# Walking a heavy and light chain across a GntR-type domain

The target is the HTH gntR-type domain-containing protein from Dactylosporangium; GntR-type domains are typically bacterial DNA-binding modules. The binder is an antibody Fv, one heavy and one light variable domain, numbered sequentially along each chain. Every structure here is a computer model, and every verdict on binding is computed from such models, not measured.

Target sequence: MPADNNGDDRPEWERVAAGLRARIKAGQPGDRLPSIAELGAEYGVGATTVKMAISHLRATGEVRTRRGMGTFIPSGPADAAGD

Starting design, heavy then light: VH: DVQLQESGPSLVKPSQTLSLTCSVTGDSVSNHAWSWIRKFPGNRLEYMGYVDEEDDSYYNPSLKSRISITRDTSKNQYYLDLNSVTTEDTATYYCANIRYGYWGQGTLVTVSA VL: DIVLTQSPATLSVTPGNSVSLSCRASQSVDDELHWYQQKSHESPRLLIKAATERMSGIPSRFSGSGSGTDFTLSINSVETEDFGMYFCQQTYLPNITFGGGTKLEIK

Computed backbone of the complex, before any changes:
Amino acid sequence: MPADNNGDDRPEWERVAAGLRARIKAGQPGDRLPSIAELGAEYGVGATTVKMAISHLRATGEVRTRRGMGTFIPSGPADAAGD
Amino acid sequence: DVQLQESGPSLVKPSQTLSLTCSVTGDSVSNHAWSWIRKFPGNRLEYMGYVDEEDDSYYNPSLKSRISITRDTSKNQYYLDLNSVTTEDTATYYCANIRYGYWGQGTLVTVSA
Amino acid sequence: DIVLTQSPATLSVTPGNSVSLSCRASQSVDDELHWYQQKSHESPRLLIKAATERMSGIPSRFSGSGSGTDFTLSINSVETEDFGMYFCQQTYLPNITFGGGTKLEIK
């Protein structure tokens, strides 16, 4: 989703992504992120906005979604390589 | 080891669709986001987009009306389709995983009459 | 879009000397700035992740510094195998962008 004119604030999804990055840096490998619904409530945004933020963090590899189990902080390159 | 290998035509005519395949070994396509990136003559790199483990896609806005990135988890492959190509689409195309920083060898695609 | 401006475009160096390559972002990317090396006929190779994190297997003569908008890749005592293209990449926004590159060549 393209952002609106960024005249004064970052788009909501960008703010959520930044907040999640801070949380990830403070967390540990294997930690599970709160659900889409919980994050939406926490940040005061809709589910689509949270999904956009999480999708970007999957693209960069900062999180990994495991079907049926949630979204997690990966263990870096060794975990990424399947060791 | 994770390895990525591009395959597809090396020559495409203008107005046709450029279709490329990335074959992934050493990991499952279903586990991560996978990207396409191209390098133009003169070494300029352009990120094209990704498809992720939830089958969500992102496309570079400059390509959005022409590009599709999809995957087939049963074949452990993902794909690039770029419609209505012109000579400006001549480039080396790479499949890549941003998480690992690993890129395929790249495949040169020339768009020429 | 976040524009990454690399300088210089070409850097000629005698092996054994040290160099610094610059990448400047048009807006803050925090630490989401990464450095790649690409030699002729090879795939890009990730050297430095998140501005400062040297990847496994990358020689210690490579180091990265900076945050926000101003980033530097340093190569201490350049070796002959270091010649090639270097580019920066930002992943702060989904429309990932790359710098124009710096060609490191023998003087």
């Amino acid at each position: 989703m393209p952002a609106d004119n960024n005249g004064d604030d970052r788009p909501e999804w960008e703010r959520v992504a930044a907040g999640l990055r801070a949380r990830i840096k403070a967390g540990q490998p294997g930690d599970r992120l709160p659900s889409i619904a919980e994050l939406g409530a926490e940040y005061g945004v809709g589910a689509t906005t949270v999904k956009m933020a999480i999708s970007h963090l999957r693209a960069t590899g900062e999180v990994r979604t495991r079907r049926g189990m949630g979204t997690f902080i990966p263990s870096g390159p060794a975990d990424a390589a399947g060791d | 080891d994770v390895q990525l290998q591009e395959s597809g035509p090396s020559l495409v005519k203008p107005s046709q669709t450029l279709s490329l395949t990335c074959s992934v070994t050493g990991d499952s396509v279903s586990n991560h986001a996978w990207s396409w990136i191209r390098k133009f003559p003169g070494n300029r790199l352009e990120y094209m987009g990704y498809v992720d483990e939830e089958d969500d896609s992102y496309y570079n806005p400059s390509l959005k009306s022409r590009i599709s990135i999809t995957r087939d988890t049963s074949k452990n492959q993902y794909y690039l389709d770029l419609n209505s190509v012109t000579t400006e689409d001549t480039a080396t195309y790479y499949c890549a995983n941003i998480r690992y920083g690993y890129w395929g060898q790249g495949t040169l695609v020339t768009v020429s009459a | 879009d976040i524009v990454l401006t690399q300088s210089p475009a070409t850097l000629s160096v005698t092996p054994g000397n040290s160099v610094s390559l610059s990448c400047r972002a048009s807006q803050s990317v925090d630490d989401e700035l990464h450095w790649y090396q690409q030699k002729s006929h090879e795939s890009p190779r990730l050297l430095i992740k998140a501005a400062t994190e040297r990847m496994s297997g990358i020689p210690s003569r490579f180091s990265g510094s900076g945050s926000g908008t101003d980033f530097t890749l340093s190569i201490n005592s350049v070796e002959t195998e270091d010649f090639g293209m270097y580019f920066c990449q930002q992943t702060y926004l989904p429309n990932i962008t790359f710098g124009g590159g710096t060609k490191l060549e023998i003087k």

The site on the target is mostly helical, with W13, E14, R21, K51, M52, S55, H56, R58, A59 and T60 in helices, T65 in a strand, and R10, G61, E62 and R67 in loops. It is rich in positive charge, with a few greasy or small surfaces between.

In the starting model, the heavy chain covers the S55 to A59 stretch. Y50 hydrogen-bonds to S55 and packs against A59, while D52 and D56 form salt bridges with R58. R99 reaches the G61 backbone. The light chain covers the other side: E32 pairs with R21, the backbones of T91 and Y92 bond to R21 and H56, and L93 and P94 rest on W13.

Each variant below starts from the best design so far, and replaces it only if predicted to bind better.

## Heavy S57I + light E32K + light L93T

Predicted affinity after heavy S57I + light E32K + light L93T stands above that of the starting design, so this variant becomes the best design so far. Light E32 pairs with target R21 but sits near E62; K32 reverses this, pairing with E62 beside R21. T93 keeps W13 but loses E14, and heavy 57 has no steady contact either way. The pose also shifts, and heavy E53 gains a salt bridge with R58, so no single swap can claim the gain.

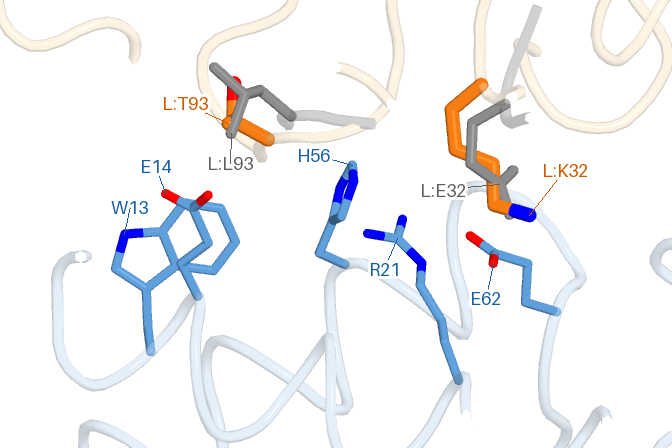
Light E32K and L93T near target W13, E14, R21, H56 and E62, with old side chains gray, new ones orange and target residues blue. Here and below, any dashes link polar atoms that lie close in one sampled model; the description keeps to bonds found in a majority of the models.

## Heavy E54D + heavy D56S

If I had to sum up heavy E54D + D56S in a word, it'd be worse, and by a wide predicted margin. In CDR-H2, E54 packs on R58 and pairs with R67, while D56 pairs with R58. The model finds no trustworthy placement for the variant, so the contacts can't show which swap matters.

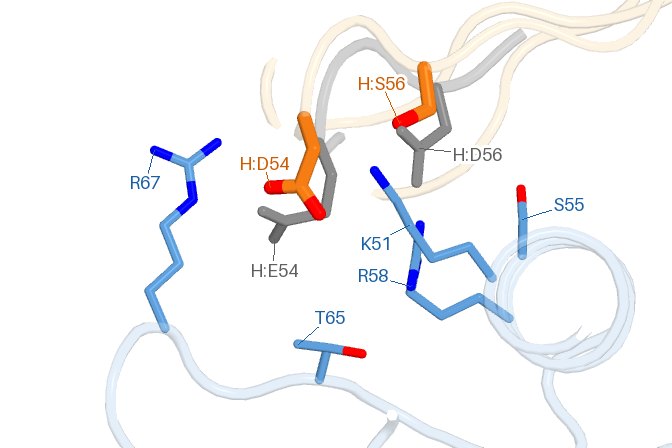
Heavy E54D and D56S, laid onto the earlier design's pose, near target K51, S55, R58, T65 and R67.

## Heavy D52A + light T93P + light P94D

Entry note: the heavy D52A + light T93P + light P94D variant of this binder is predicted to bind the target far less tightly than the best design so far. Heavy D52 hydrogen-bonds to S55 and pairs with R58; alanine can do neither, a likely part of the loss. Light T93 and P94 both pack on W13, and P94 also on H56. The new complex has no reliable pose, so the shares stay unknown.

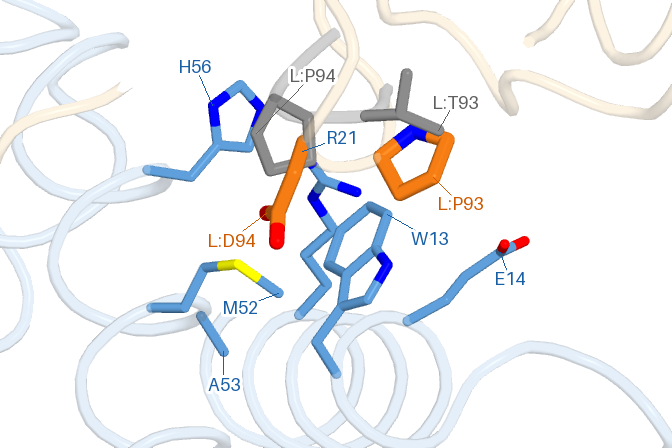
Light T93P and P94D, laid onto the earlier design's pose, near target W13, E14, R21, M52, A53 and H56.

## Heavy I98M + light Y92R

Predicted affinity after heavy I98M + light Y92R stands far below that of the best design so far. Heavy I98, in CDR-H3, packs on A59. Light Y92, in CDR-L3, hydrogen-bonds to R10 and E14, and its backbone bonds to R21. An arginine here brings positive charge towards R10 and R21, which may repel it. The model settles on no clear pose, and the swaps can't be separated.

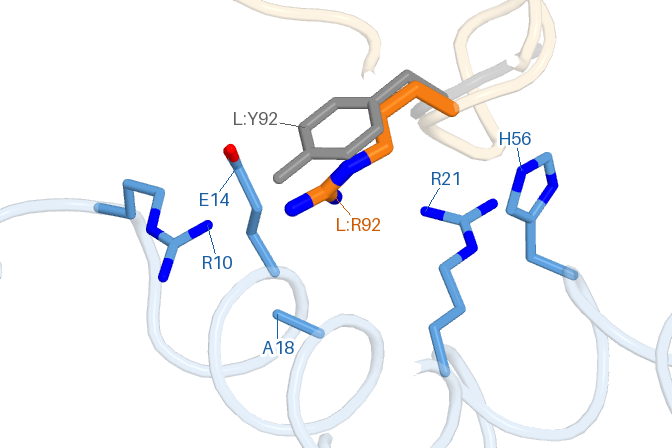
Light Y92R, laid onto the earlier design's pose, near target R10, E14, A18, R21 and H56.

## Heavy D52N + heavy E53Y + heavy R99Y

If I had to sum up heavy D52N + E53Y + R99Y in a word, it'd be worse, again by a large predicted margin. D52 and E53 both hold salt bridges with R58. N52 makes only marginal contact, and Y53 packs on R58 without pairing with it. Y99 still packs on G61 and A80, though T60 is lost. The missing negative charge opposite R58 is a plausible cause.

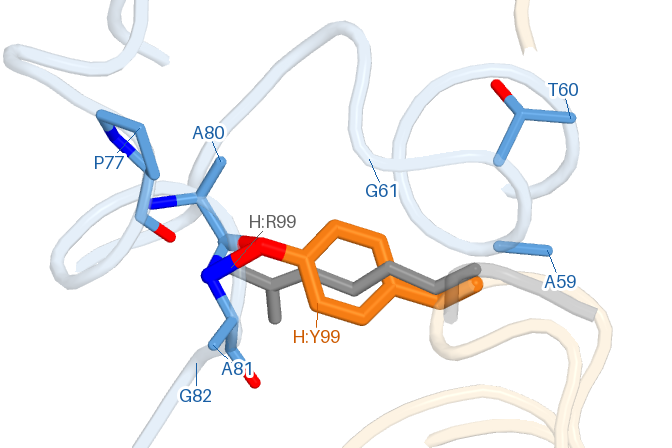
Heavy R99Y near target A59, T60, G61, P77, A80, A81 and G82.

## Heavy Y50R + heavy D52Y + light Y92S

Entry note: the heavy Y50R + heavy D52Y + light Y92S variant of this binder is predicted to bind the target far less tightly than the best design so far. Heavy Y50 hydrogen-bonds to S55 and packs on S55 and A59, D52 pairs with R58, and light Y92 bonds to R10 and E14. All three are replaced at once and no dependable pose emerges. Putting R50 near R58 while removing the acid at 52 probably hurts.

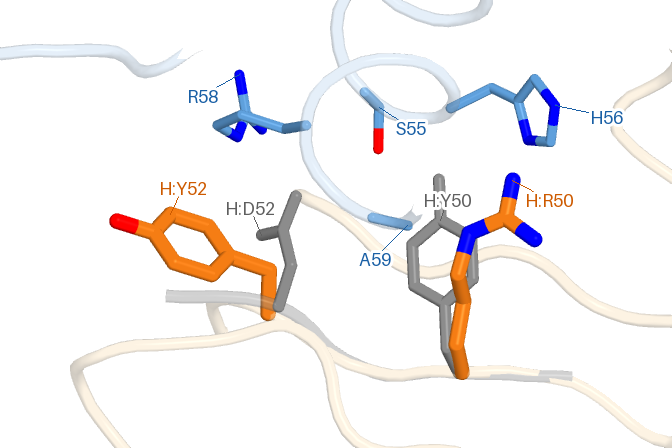
Heavy Y50R and D52Y, laid onto the earlier design's pose, near target S55, H56, R58 and A59.

## Heavy D52F + heavy D56E + light P94I

Predicted affinity after heavy D52F + heavy D56E + light P94I stands far below that of the best design so far. F52 can't form D52's salt bridge with R58, which may contribute. E56 keeps the charge of D56 on a longer side chain, and light I94 replaces a proline that packs on W13 and H56. With no convincing pose, neither effect can be checked.

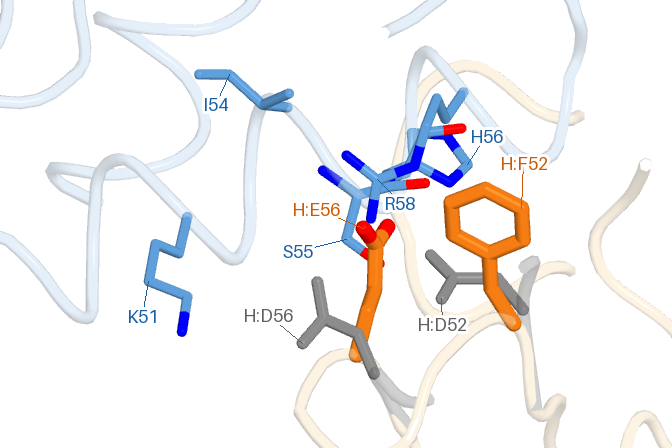
Heavy D52F and D56E, laid onto the earlier design's pose, near target K51, I54, S55, H56 and R58.

## Heavy D56I + light P94Q

If I had to sum up heavy D56I + light P94Q in a word, it'd be better, at least as predicted, and this variant becomes the best design so far. D56 gives up its salt bridge with R58, and I56 packs on S55 instead. E54 now pairs with R58, which may offset that loss. Light Q94 keeps W13 but not H56. Heavy Y58 also gains packing on M52, and light K49 bonds to the T60 backbone. The two swaps share the credit.

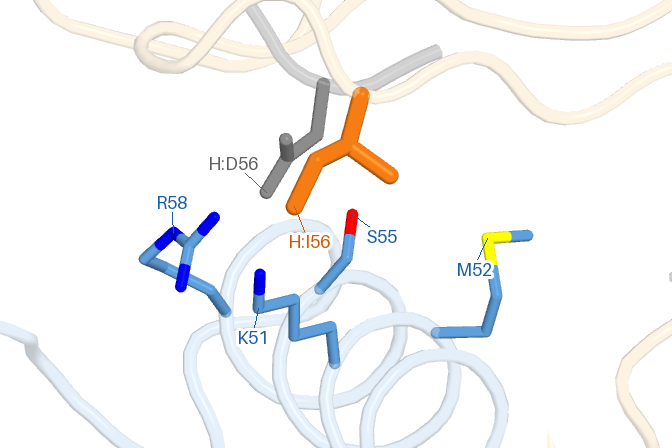
Heavy D56I near target K51, M52, S55 and R58.

## Heavy E54D + heavy D55G

Entry note: the heavy E54D + D55G variant of this binder is predicted to bind the target about as tightly as the best design so far, which stays in place. D54 keeps the salt bridge with R58 that E54 makes, and position 55 has no steady contact before or after. Keeping the acid probably explains the small effect.

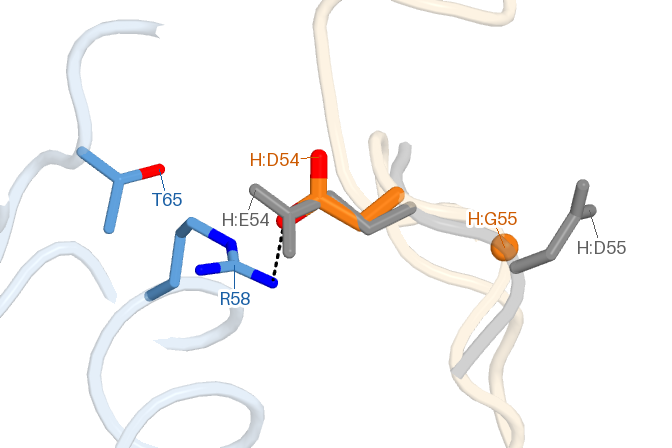
Heavy E54D and D55G near target R58 and T65.

## Heavy E54D + heavy R99K

Predicted affinity after heavy E54D + R99K stands far below that of the best design so far. R99, in CDR-H3, packs on T60, G61 and A80, and its side chain bonds to the A80 backbone. E54D was just tolerated alongside D55G, so R99K is the likelier culprit, though not proven. Lysine keeps the charge but has fewer hydrogen-bonding groups. The variant's pose is too uncertain to show more.

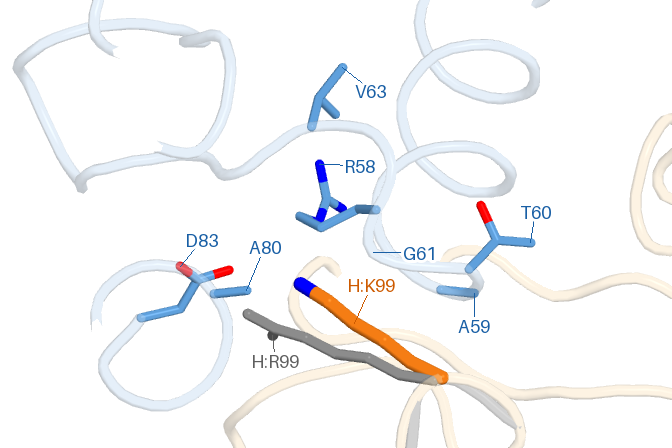
Heavy R99K, laid onto the earlier design's pose, near target R58, A59, T60, G61, V63, A80 and D83.

## Heavy H32Q + light T93L

If I had to sum up heavy H32Q + light T93L in a word, it'd be better by prediction, and this variant becomes the best design so far. Heavy H32 only grazes A81, and Q32 has no steady contact. Light T93 makes slight contact with W13 and H56, whereas L93 packs on E14. The larger greasy side chain may help there, but heavy I98 also regains A59, and E54 now packs on R58 rather than pairing with it.

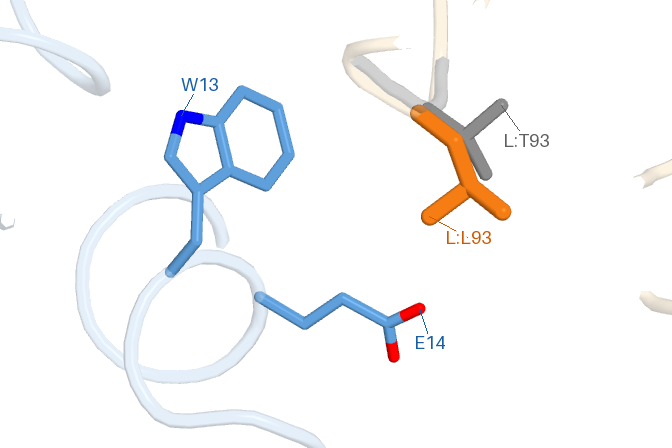
Light T93L near target W13 and E14.

## Heavy A33S + heavy D52I

Entry note: the heavy A33S + D52I variant of this binder is predicted to bind the target far less tightly than the best design so far. A33 packs on A59, and D52 bonds to S55 and pairs with R58. Isoleucine can make neither polar contact, which may explain much of the loss, but S33 is untested alone and the pose is unreliable.

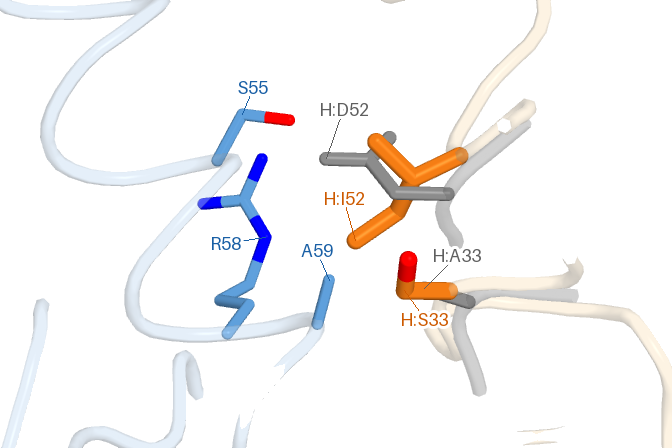
Heavy A33S and D52I, laid onto the earlier design's pose, near target S55, R58 and A59.

## Heavy Q32D + light L93T

Predicted affinity after heavy Q32D + light L93T stands level with that of the best design so far, which is kept. Heavy 32 lacks steady contact with either residue. Light T93 loses the packing on E14 and just brushes W13, E14 and H56. Heavy R99 gains a bond to the R58 backbone, which might compensate.

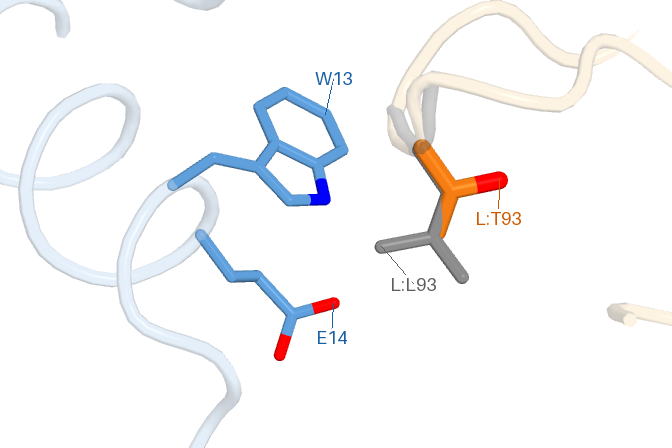
Light L93T near target W13 and E14.

## Heavy Y50R + heavy I56K

If I had to sum up heavy Y50R + I56K in a word, it'd be worse, by a large predicted margin. Y50 bonds to S55 and the H56 backbone, and I56 packs on M52 and S55. Both swaps add positive charge near K51 and R58, so repulsion is a fair guess, but the model offers no firm pose to test it.

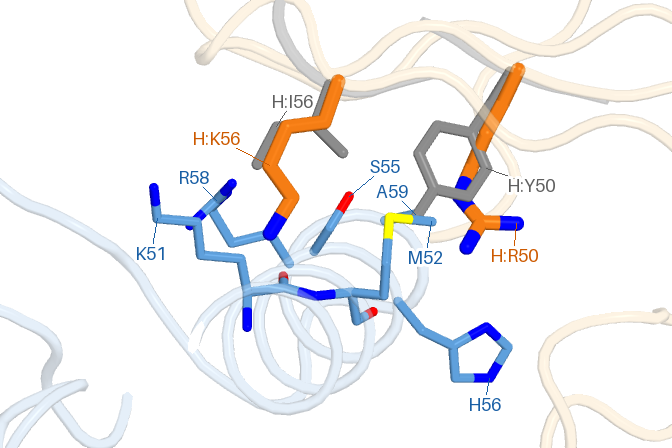
Heavy Y50R and I56K, laid onto the earlier design's pose, near target K51, M52, S55, H56, R58 and A59.

## Heavy Y50F + heavy D52I + heavy E53P

Entry note: the heavy Y50F + D52I + E53P variant of this binder is predicted to bind the target far less tightly than the best design so far. F50 keeps the aromatic ring but lacks the hydroxyl for Y50's hydrogen bonds. I52 and P53 remove two acids that pair with R58. Lost polar contacts are the likely theme, though no clear pose confirms it.

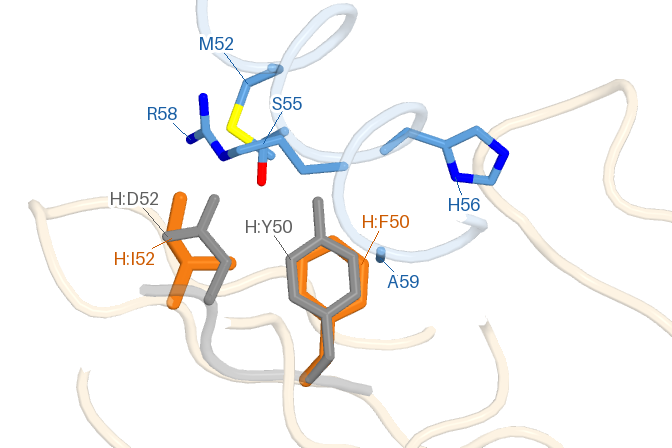
Heavy Y50F and D52I, laid onto the earlier design's pose, near target M52, S55, H56, R58 and A59.

## Heavy D52S + heavy Y58L

Predicted affinity after heavy D52S + Y58L stands far below that of the best design so far. S52 is polar but uncharged, so it can't replace the salt bridge with R58, a probable weakness. Y58 packs on M52; L58 is greasy too, but not aromatic. The pose is again unresolved, and the swaps stay entangled.

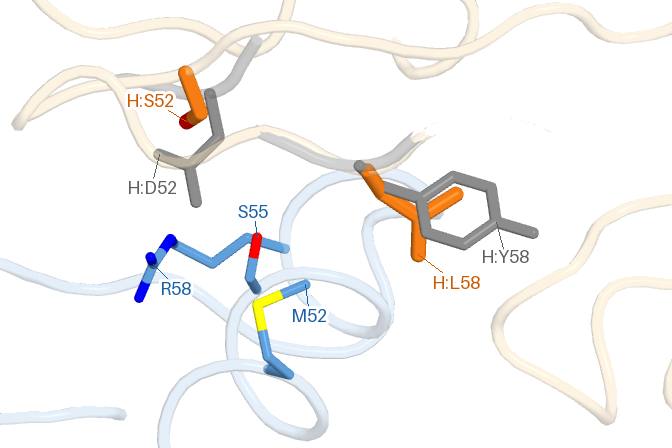
Heavy D52S and Y58L, laid onto the earlier design's pose, near target M52, S55 and R58.

## Heavy D52E + heavy I56F + light Y92V

If I had to sum up heavy D52E + heavy I56F + light Y92V in a word, it'd be worse, and predicted to be much worse. E52 keeps the charge but pairs with R64 instead of R58, and F56 moves to R64 as well. Light V92 has no steady contact. The pose shifts, and Y50 loses its packing on S55. The extra length at 52 may not fit, but the companions could matter as much.

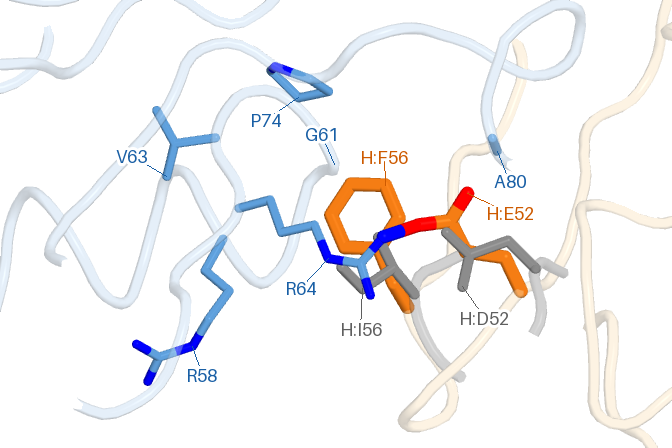
Heavy D52E and I56F, with the old binder laid onto the new pose, near target R58, G61, V63, R64, P74 and A80.

## Heavy E53A + heavy Y58R

Entry note: the heavy E53A + Y58R variant of this binder is predicted to bind the target far less tightly than the best design so far. A53 can't pair with R58 and merely grazes A26. R58 of the heavy chain forms salt bridges with target E38 and E42, in a different pose altogether. Attraction to those acids may favor the move, but the swaps can't be told apart.

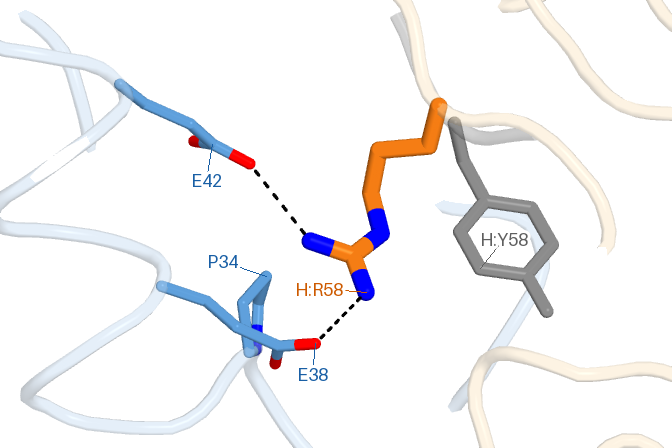
Heavy Y58R, with the old binder laid onto the new pose, near target P34, E38 and E42.

## The design that remains

The overall best is the heavy H32Q + light T93L variant, predicted to bind far better than the starting design. It differs from the start by heavy H32Q, D56I and S57I and light E32K and P94Q; light 93 is leucine again.

Final design, heavy then light: VH: DVQLQESGPSLVKPSQTLSLTCSVTGDSVSNQAWSWIRKFPGNRLEYMGYVDEEDIIYYNPSLKSRISITRDTSKNQYYLDLNSVTTEDTATYYCANIRYGYWGQGTLVTVSA VL: DIVLTQSPATLSVTPGNSVSLSCRASQSVDDKLHWYQQKSHESPRLLIKAATERMSGIPSRFSGSGSGTDFTLSINSVETEDFGMYFCQQTYLQNITFGGGTKLEIK

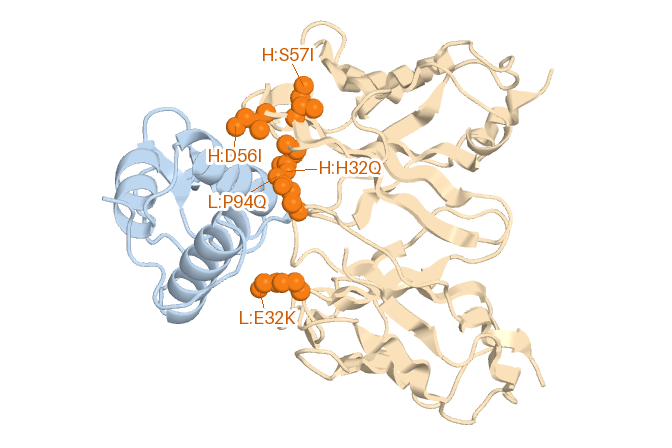
The whole final complex, target pale blue and binder pale orange, with side chains that differ from the start as orange spheres.

## What this target wants from a binder

The predictions favor an acid opposite target R58, above all aspartate at heavy 52. Seven different replacements there, glutamate included, all come with large predicted losses, though always alongside other swaps. Heavy E53 also looks worth keeping, with the same caveat, while heavy 54 seems to accept either acid.

Around S55 and A59, the predictions favor tyrosine at heavy 50, for both its ring and its hydroxyl, with the small A33 and greasy I98 beside it. Heavy I56 and Y58 suit M52, but size and charge seem to matter at 56: serine, glutamate, lysine and phenylalanine all appear in losing combinations. Arginine at heavy 99 is the safest choice near T60 and G61.

On the light chain, Y92 is best left alone, since arginine, serine and valine all sit in losing variants. Position 93 accepts threonine or leucine, and glutamine works at 94, where aspartate and isoleucine appear only in losses. K32 can pair with E62 despite R21 nearby. Heavy 32, without steady contact, looks forgiving.

What to avoid, then, is extra positive charge near K51 and R58 or near R10 and R21, and loss of the acid at heavy 52. Most of these lessons come from combined swaps, so they are leanings, not rules.